The target was ribonuclease P protein component 1 from Archaeoglobus fulgidus: MRGRLQGVELIARDWIGLMVEVVESPNHSEVGIKGEVVDETQNTLKIMTEKGLKVVAKRGRTFRVWYKGKIMRIKGDLINFRPEDRIKRGLMMLKRAKGVWI

The starting binder was a 124-residue nanobody: EVQLLESGGGEVQPGGSLRLSCAASGFAVSSNFMSWYRQAPGKQREWVSTIAPDGRTYYAESVKGRFTISRDNAKNTLYLQMSSLRAEDTAVYYCARLDDDDDGEDYDGQLHVWGQGTLVTVKP

Backbone model:
């Protein structure tokens, strides 16, 4: 359970302002791209790195994300949605995580 | 038609200053991620600086504190103010617009619209 709610929060929000690193990709040359997310579309992240602006697709990638003092691995397929759909998906996941039964 | 035209290059002494300009046509500079890159002879093109549509600026570590990117939206022009120039800054400088293609999941590299470049030479 530790870190699970923070993972749900990441799926429910855009990543603008977050530090990320590409750790898995079908394009091996993308592995190690690290920097601040400066823009996000449905299908891509724009990452500002020490070597300049990089555009990385979300689908098929895995990202290391620095969030609230922790480092998390998130599959890009989980965020390959429009912002409004991610909010809805994140709220559904939060309901499941906070579910209470009698 | 989209065009980028750099100017302002030249020869300068170490410690000197230059301002590069990039006149843009066919699109609004203010609506795009705009960058400066440079390429020294025999080396790969390297990133120098970027300005985002919201005006936030970013710099390579090697130029931070010495170079300033800016724009004039009325003139549709991007600038690079270079100060404290060093021999290692000698290069052809390119203005670039990020070509934002968001229709696919397989971005295979950096797609930019490039200018023709302007040469900056810092004399020994």
């Amino acid at each position: 359970m530790r870190g699970r709610l923070q993972g749900v929060e990441l799926i429910a929000r855009d990543w603008i302002g977050l530090m990320v690193e590409v750790v898995e990709s079908p394009n091996h040359s993308e592995v190690g791209i690290k920097g601040e997310v400066v823009d996000e579309t449905q299908n891509t992240l724009k990452i500002m790195t020490e070597k300049g602006l990089k555009v990385v697709a979300k689908r098929g990638r895995t990202f290391r994300v620095w969030y609230k003092g922790k480092i998390m691995r998130i599959k890009g397929d989980l965020i390959n949605f429009r912002p409004e759909d991610r909010i809805k998906r994140g709220l559904m996941m939060l309901k499941r995580a906070k579910g209470v039964w009698i | 038609e989209v065009q980028l035209l750099e100017s302002g290059g030249g020869e300068v002494q170490p410690g000197g200053s230059l301002r590069l300009s990039c006149a843009a046509s066919g699109f609004a500079v203010s609506s795009n991620f705009m960058s400066w890159y440079r390429q020294a002879p025999g080396k790969q093109r390297e990133w120098v600086s970027t300005i985002a549509p919201d005006g936030r600026t970013y710099y390579a570590e090697s130029v931070k504190g010495r170079f300033t990117i800016s724009r004039d939206n009325a003139k549709n022009t991007l600038y690079l103010q270079m100060s404290s120039l060093r021999a290692e800054d000698t290069a052809v400088y390119y203005c670039a617009r990020l070509d934002d293609d968001d229709d696919g999941e397989d971005y295979d590299g950096q797609l930019h619209v490039w200018g023709q470049g302007t040469l900056v030479t810092v004399k020994p």

The site spanned strands and loops where the target's nonpolar Val38, Met48, Leu53 and Val55 lay among charged residues, including Glu36, Asp39 and Lys46. The nanobody met it with all three CDR loops and framework Trp47 (numbering is sequential along each chain). All structures and outcomes here were computed, and experiments might show otherwise. Each candidate was made from the best design so far, the baseline.

Phenylalanine in place of Tyr58, with arginine in place of Leu111, was predicted to enhance affinity, and both entered the baseline. In CDR2, either ring rested against the target's Val38 and Met48, while CDR3 position 111 made no lasting contact. Shedding a hydroxyl may have suited that nonpolar patch, but neither mutation was tested alone.

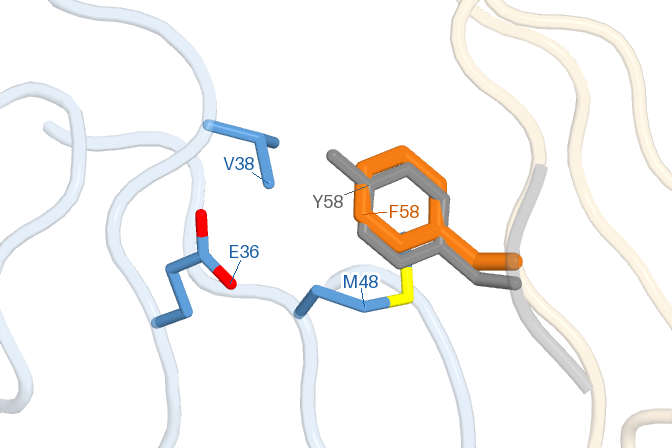
Phenylalanine (orange) in place of Tyr58 (gray), with target Glu36, Val38 and Met48 (blue). The close-ups each come from a single predicted structure, whose polar contacts are dashed; the text goes by what most predictions agree on, which may be fewer bonds.

Against this baseline, glutamate in place of Gln110 ranked about equally for predicted binding and was not kept. This CDR3 position still lay against target Lys54, adding a salt bridge and a hydrogen bond to its backbone. The cost of desolvating the charges may have offset the gain.

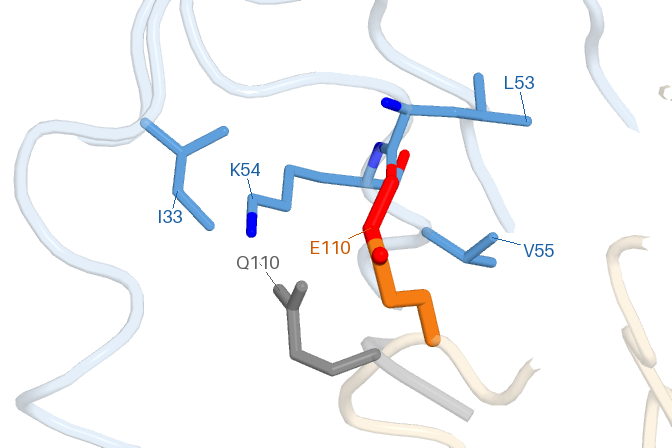
Glutamate in place of Gln110, with target Leu53, Lys54 and Val55.

Tyrosine in place of Asp102, histidine in place of Tyr107 and glutamate in place of Gly109 produced looser modelled binding. Within CDR3, position 102 lost its hydrogen bond to target Thr41, position 107 moved from target Arg61 to Asn27 and Glu30, and Glu109 only grazed the target. No single mutation could be blamed.

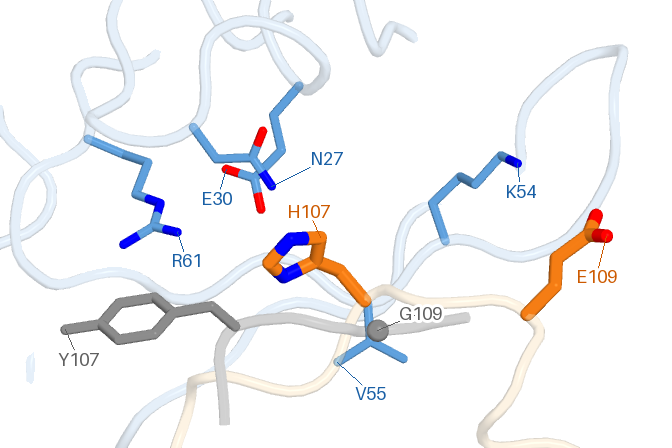
Histidine in place of Tyr107 and glutamate in place of Gly109, old binder overlaid on the new pose, with target Asn27, Glu30, Lys54 and Arg61.

With asparagine in place of Asp103 and aspartate in place of Gly109, computed affinity roughly equalled that of the baseline, which stood. Neither position engaged the target firmly before or after, although the binder's Arg56 traded its salt bridge with target Glu36 for contacts with Val38.

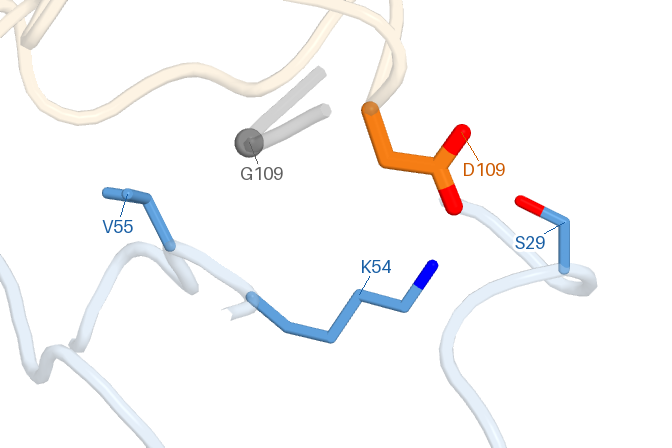
Aspartate in place of Gly109, with target Ser29, Lys54 and Val55.

A candidate combining tyrosine in place of Phe58 with aspartate in place of both Glu105 and Gly109 underperformed the baseline in prediction. Tyr58 still covered target Val38 and Met48, Asp105 gained a hydrogen bond to target Asn43, and Asp109 held no contact. The result was consistent with a preference for phenylalanine at 58, without isolating it.

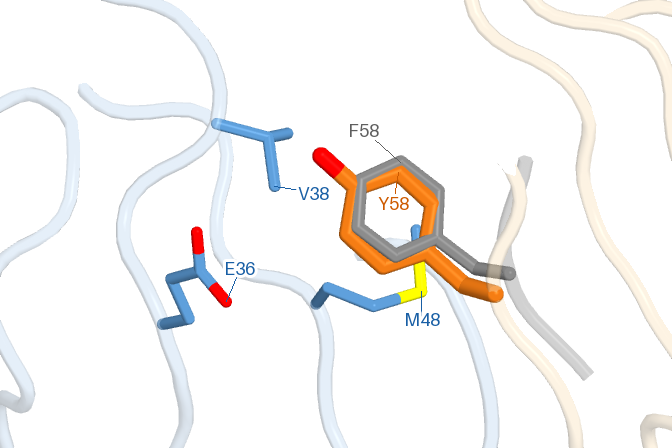
Tyrosine in place of Phe58, with target Glu36, Val38 and Met48.

Proline in place of Gly104 hurt predicted binding. Proline settled against target Asn43, which glycine had only brushed, so the contacts did not explain the loss.

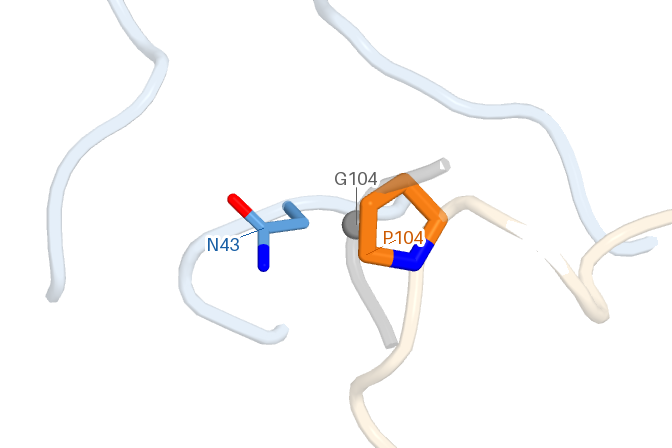
Proline in place of Gly104, with target Asn43.

Threonine in place of Ala28, glutamine in place of Asp108 and tryptophan in place of His112 greatly enhanced modelled affinity, and all three were carried forward. Positions 28 in CDR1 and 108 in CDR3 stayed out of contact. Trp112 reached target Leu53, whereas histidine had found no stable partner. A broad indole covering a leucine was a plausible source of the gain, although the other mutations may have contributed, and the binder's Arg56 and Asp102 also gained hydrogen bonds to the target backbone.

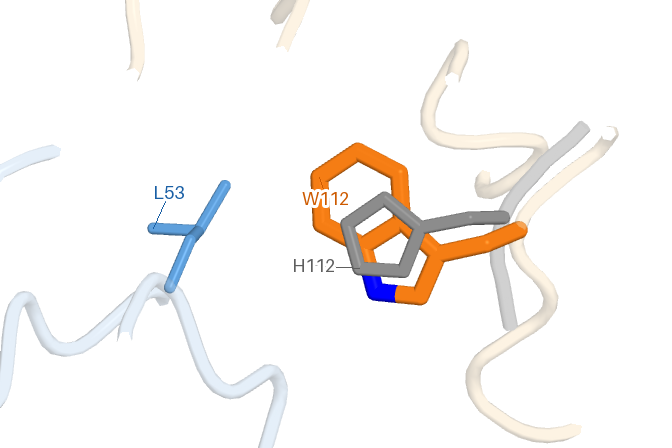
Tryptophan in place of His112, with target Leu53.

Compared with the new baseline, proline in place of Gly104 and leucine in place of Asp106 ranked about equally for computed binding and were set aside. The pose shifted, with Pro104 meeting target Asn43, Thr44 and Ala57 and Leu106 left unengaged. Losses elsewhere, including the salt bridge from binder Asp100 to target Lys46, may have cancelled the new packing.

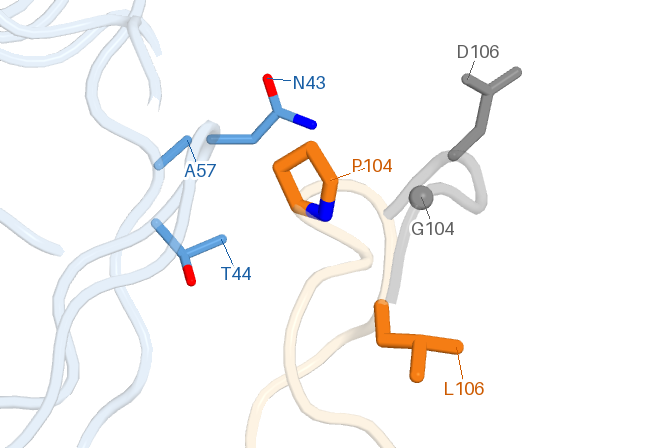
Proline in place of Gly104 and leucine in place of Asp106, old binder overlaid on the new pose, with target Asn43, Thr44 and Ala57.

Serine in place of Tyr107 produced roughly equivalent predicted binding, leaving the baseline unchanged. The ring's packing against target Thr44, Val55 and Ala57 gave way to a backbone hydrogen bond with Arg61. The binder's Glu105 also formed a salt bridge with target Arg59, perhaps compensating.

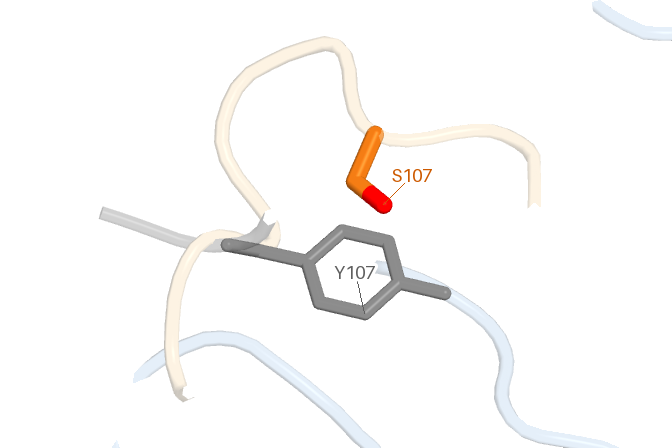
Serine in place of Tyr107, old binder overlaid on the new pose.

With isoleucine in place of Asp102, aspartate in place of Gly104 and glutamate in place of Trp112, expected affinity trailed the baseline by far. The pose shifted, and position 102 exchanged hydrogen bonds to target Thr41 and Asn43 for packing against Thr44 and Val55. Asp104 made no lasting contact, and position 112 lost target Leu53. This fitted a role for the tryptophan without proving it.

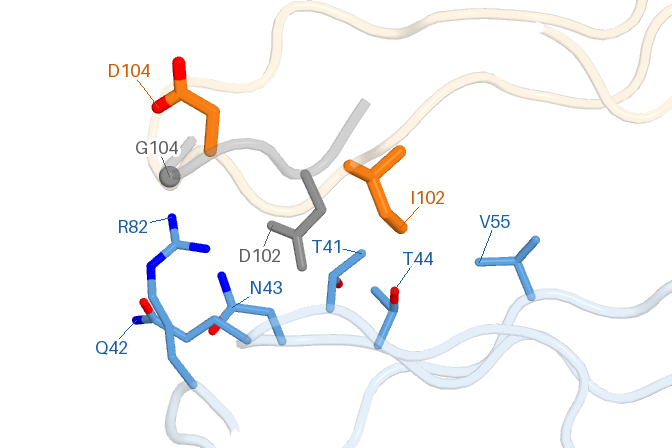
Isoleucine in place of Asp102 and aspartate in place of Gly104, with target Thr41, Asn43, Thr44 and Val55.

A candidate carrying aspartate in place of Leu98, tyrosine in place of Glu105 and valine in place of Tyr107 fell far below the baseline in prediction. In CDR3, Leu98 had lain against target Lys46 and Val55; aspartate paired with the lysine but sat against nonpolar Leu53, possibly a costly setting for a charge. Tyr105 took over the surface that position 107 vacated. Like charges also drew close, binder Glu61 to target Glu50 and binder Asp102 to target Asp39.

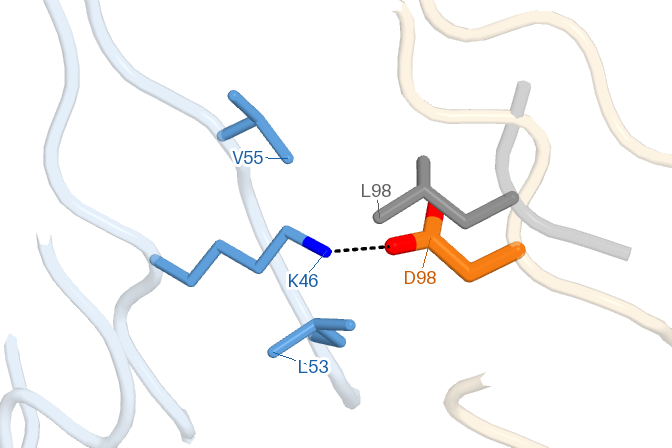
Aspartate in place of Leu98, with target Lys46, Leu53 and Val55.

Tyrosine in place of Asp103 neither helped nor hurt modelled binding appreciably and was not adopted. Neither side chain held the target, and contacts elsewhere were both gained and lost.

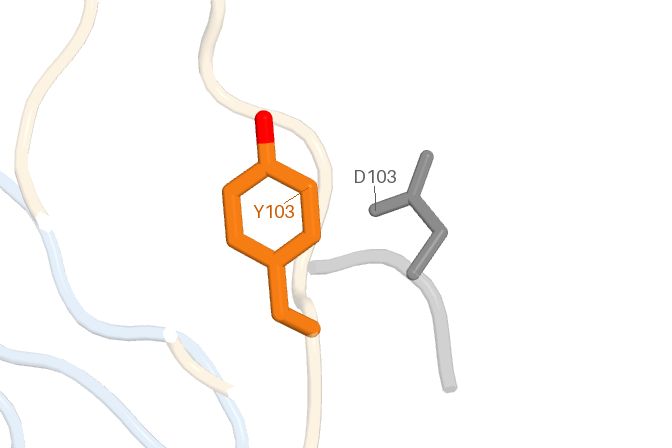
Tyrosine in place of Asp103, old binder overlaid on the new pose.

Tyrosine in place of Phe33, with asparagine in place of Asp100, was about neutral for predicted affinity, and the baseline stood. The CDR1 ring kept its packing and added a hydrogen bond to target Asp39, while position 100 exchanged its salt bridge with target Lys46 for a hydrogen bond. The effects may have cancelled, or both been small.

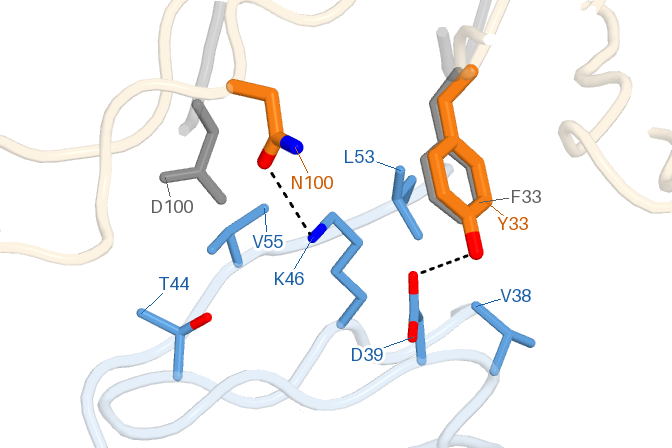
Tyrosine in place of Phe33 and asparagine in place of Asp100, with target Val38, Asp39, Lys46 and Leu53.

Serine in place of Asp101 ranked slightly higher than the baseline for computed binding and was kept. Neither residue touched the target consistently, so the contacts left this small gain unexplained.

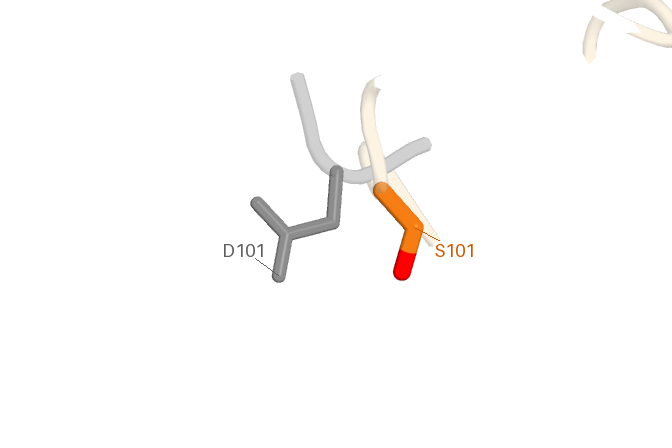
Serine in place of Asp101.

The best design carried Thr28, Phe58, Ser101, Gln108, Arg111 and Trp112, and was predicted to bind far better than the start, through a confidently modelled interface: EVQLLESGGGEVQPGGSLRLSCAASGFTVSSNFMSWYRQAPGKQREWVSTIAPDGRTFYAESVKGRFTISRDNAKNTLYLQMSSLRAEDTAVYYCARLDDSDDGEDYQGQRWVWGQGTLVTVKP

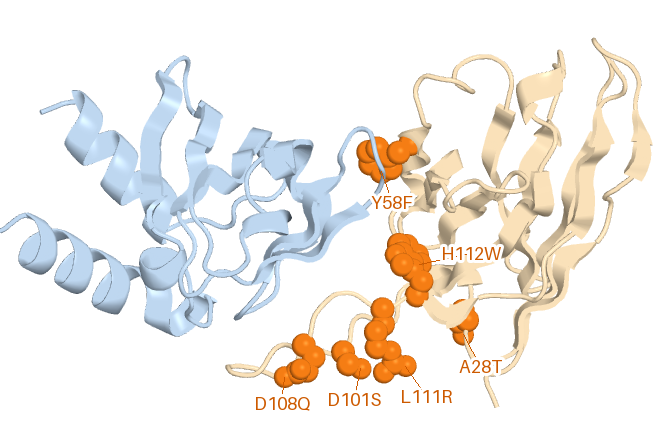
The final complex, with the target pale blue, the binder pale orange and side chains differing from the start as orange spheres.

Overall, the predictions favored a binder that covered the target's nonpolar residues with aromatic or aliphatic side chains: Phe33 on Val38 and Leu53, Trp47 and Phe58 around Met48, Leu98 on Val55, and Trp112 on Leu53. Polar binder residues completed the interface, with Arg56 pairing with target Glu36, Asp100 with target Lys46, and Gln110 bonding to the target backbone. The binder tolerated tyrosine at 103, serine at 107 and glutamate at 110.

The predictions most disfavored candidates that put an acid at binder position 98 or 112, although those mutations came with others. Both candidates that replaced Asp102 with a bulkier residue also fared worse. An added hydrogen bond or salt bridge was not, by itself, a reliable sign of tighter predicted binding.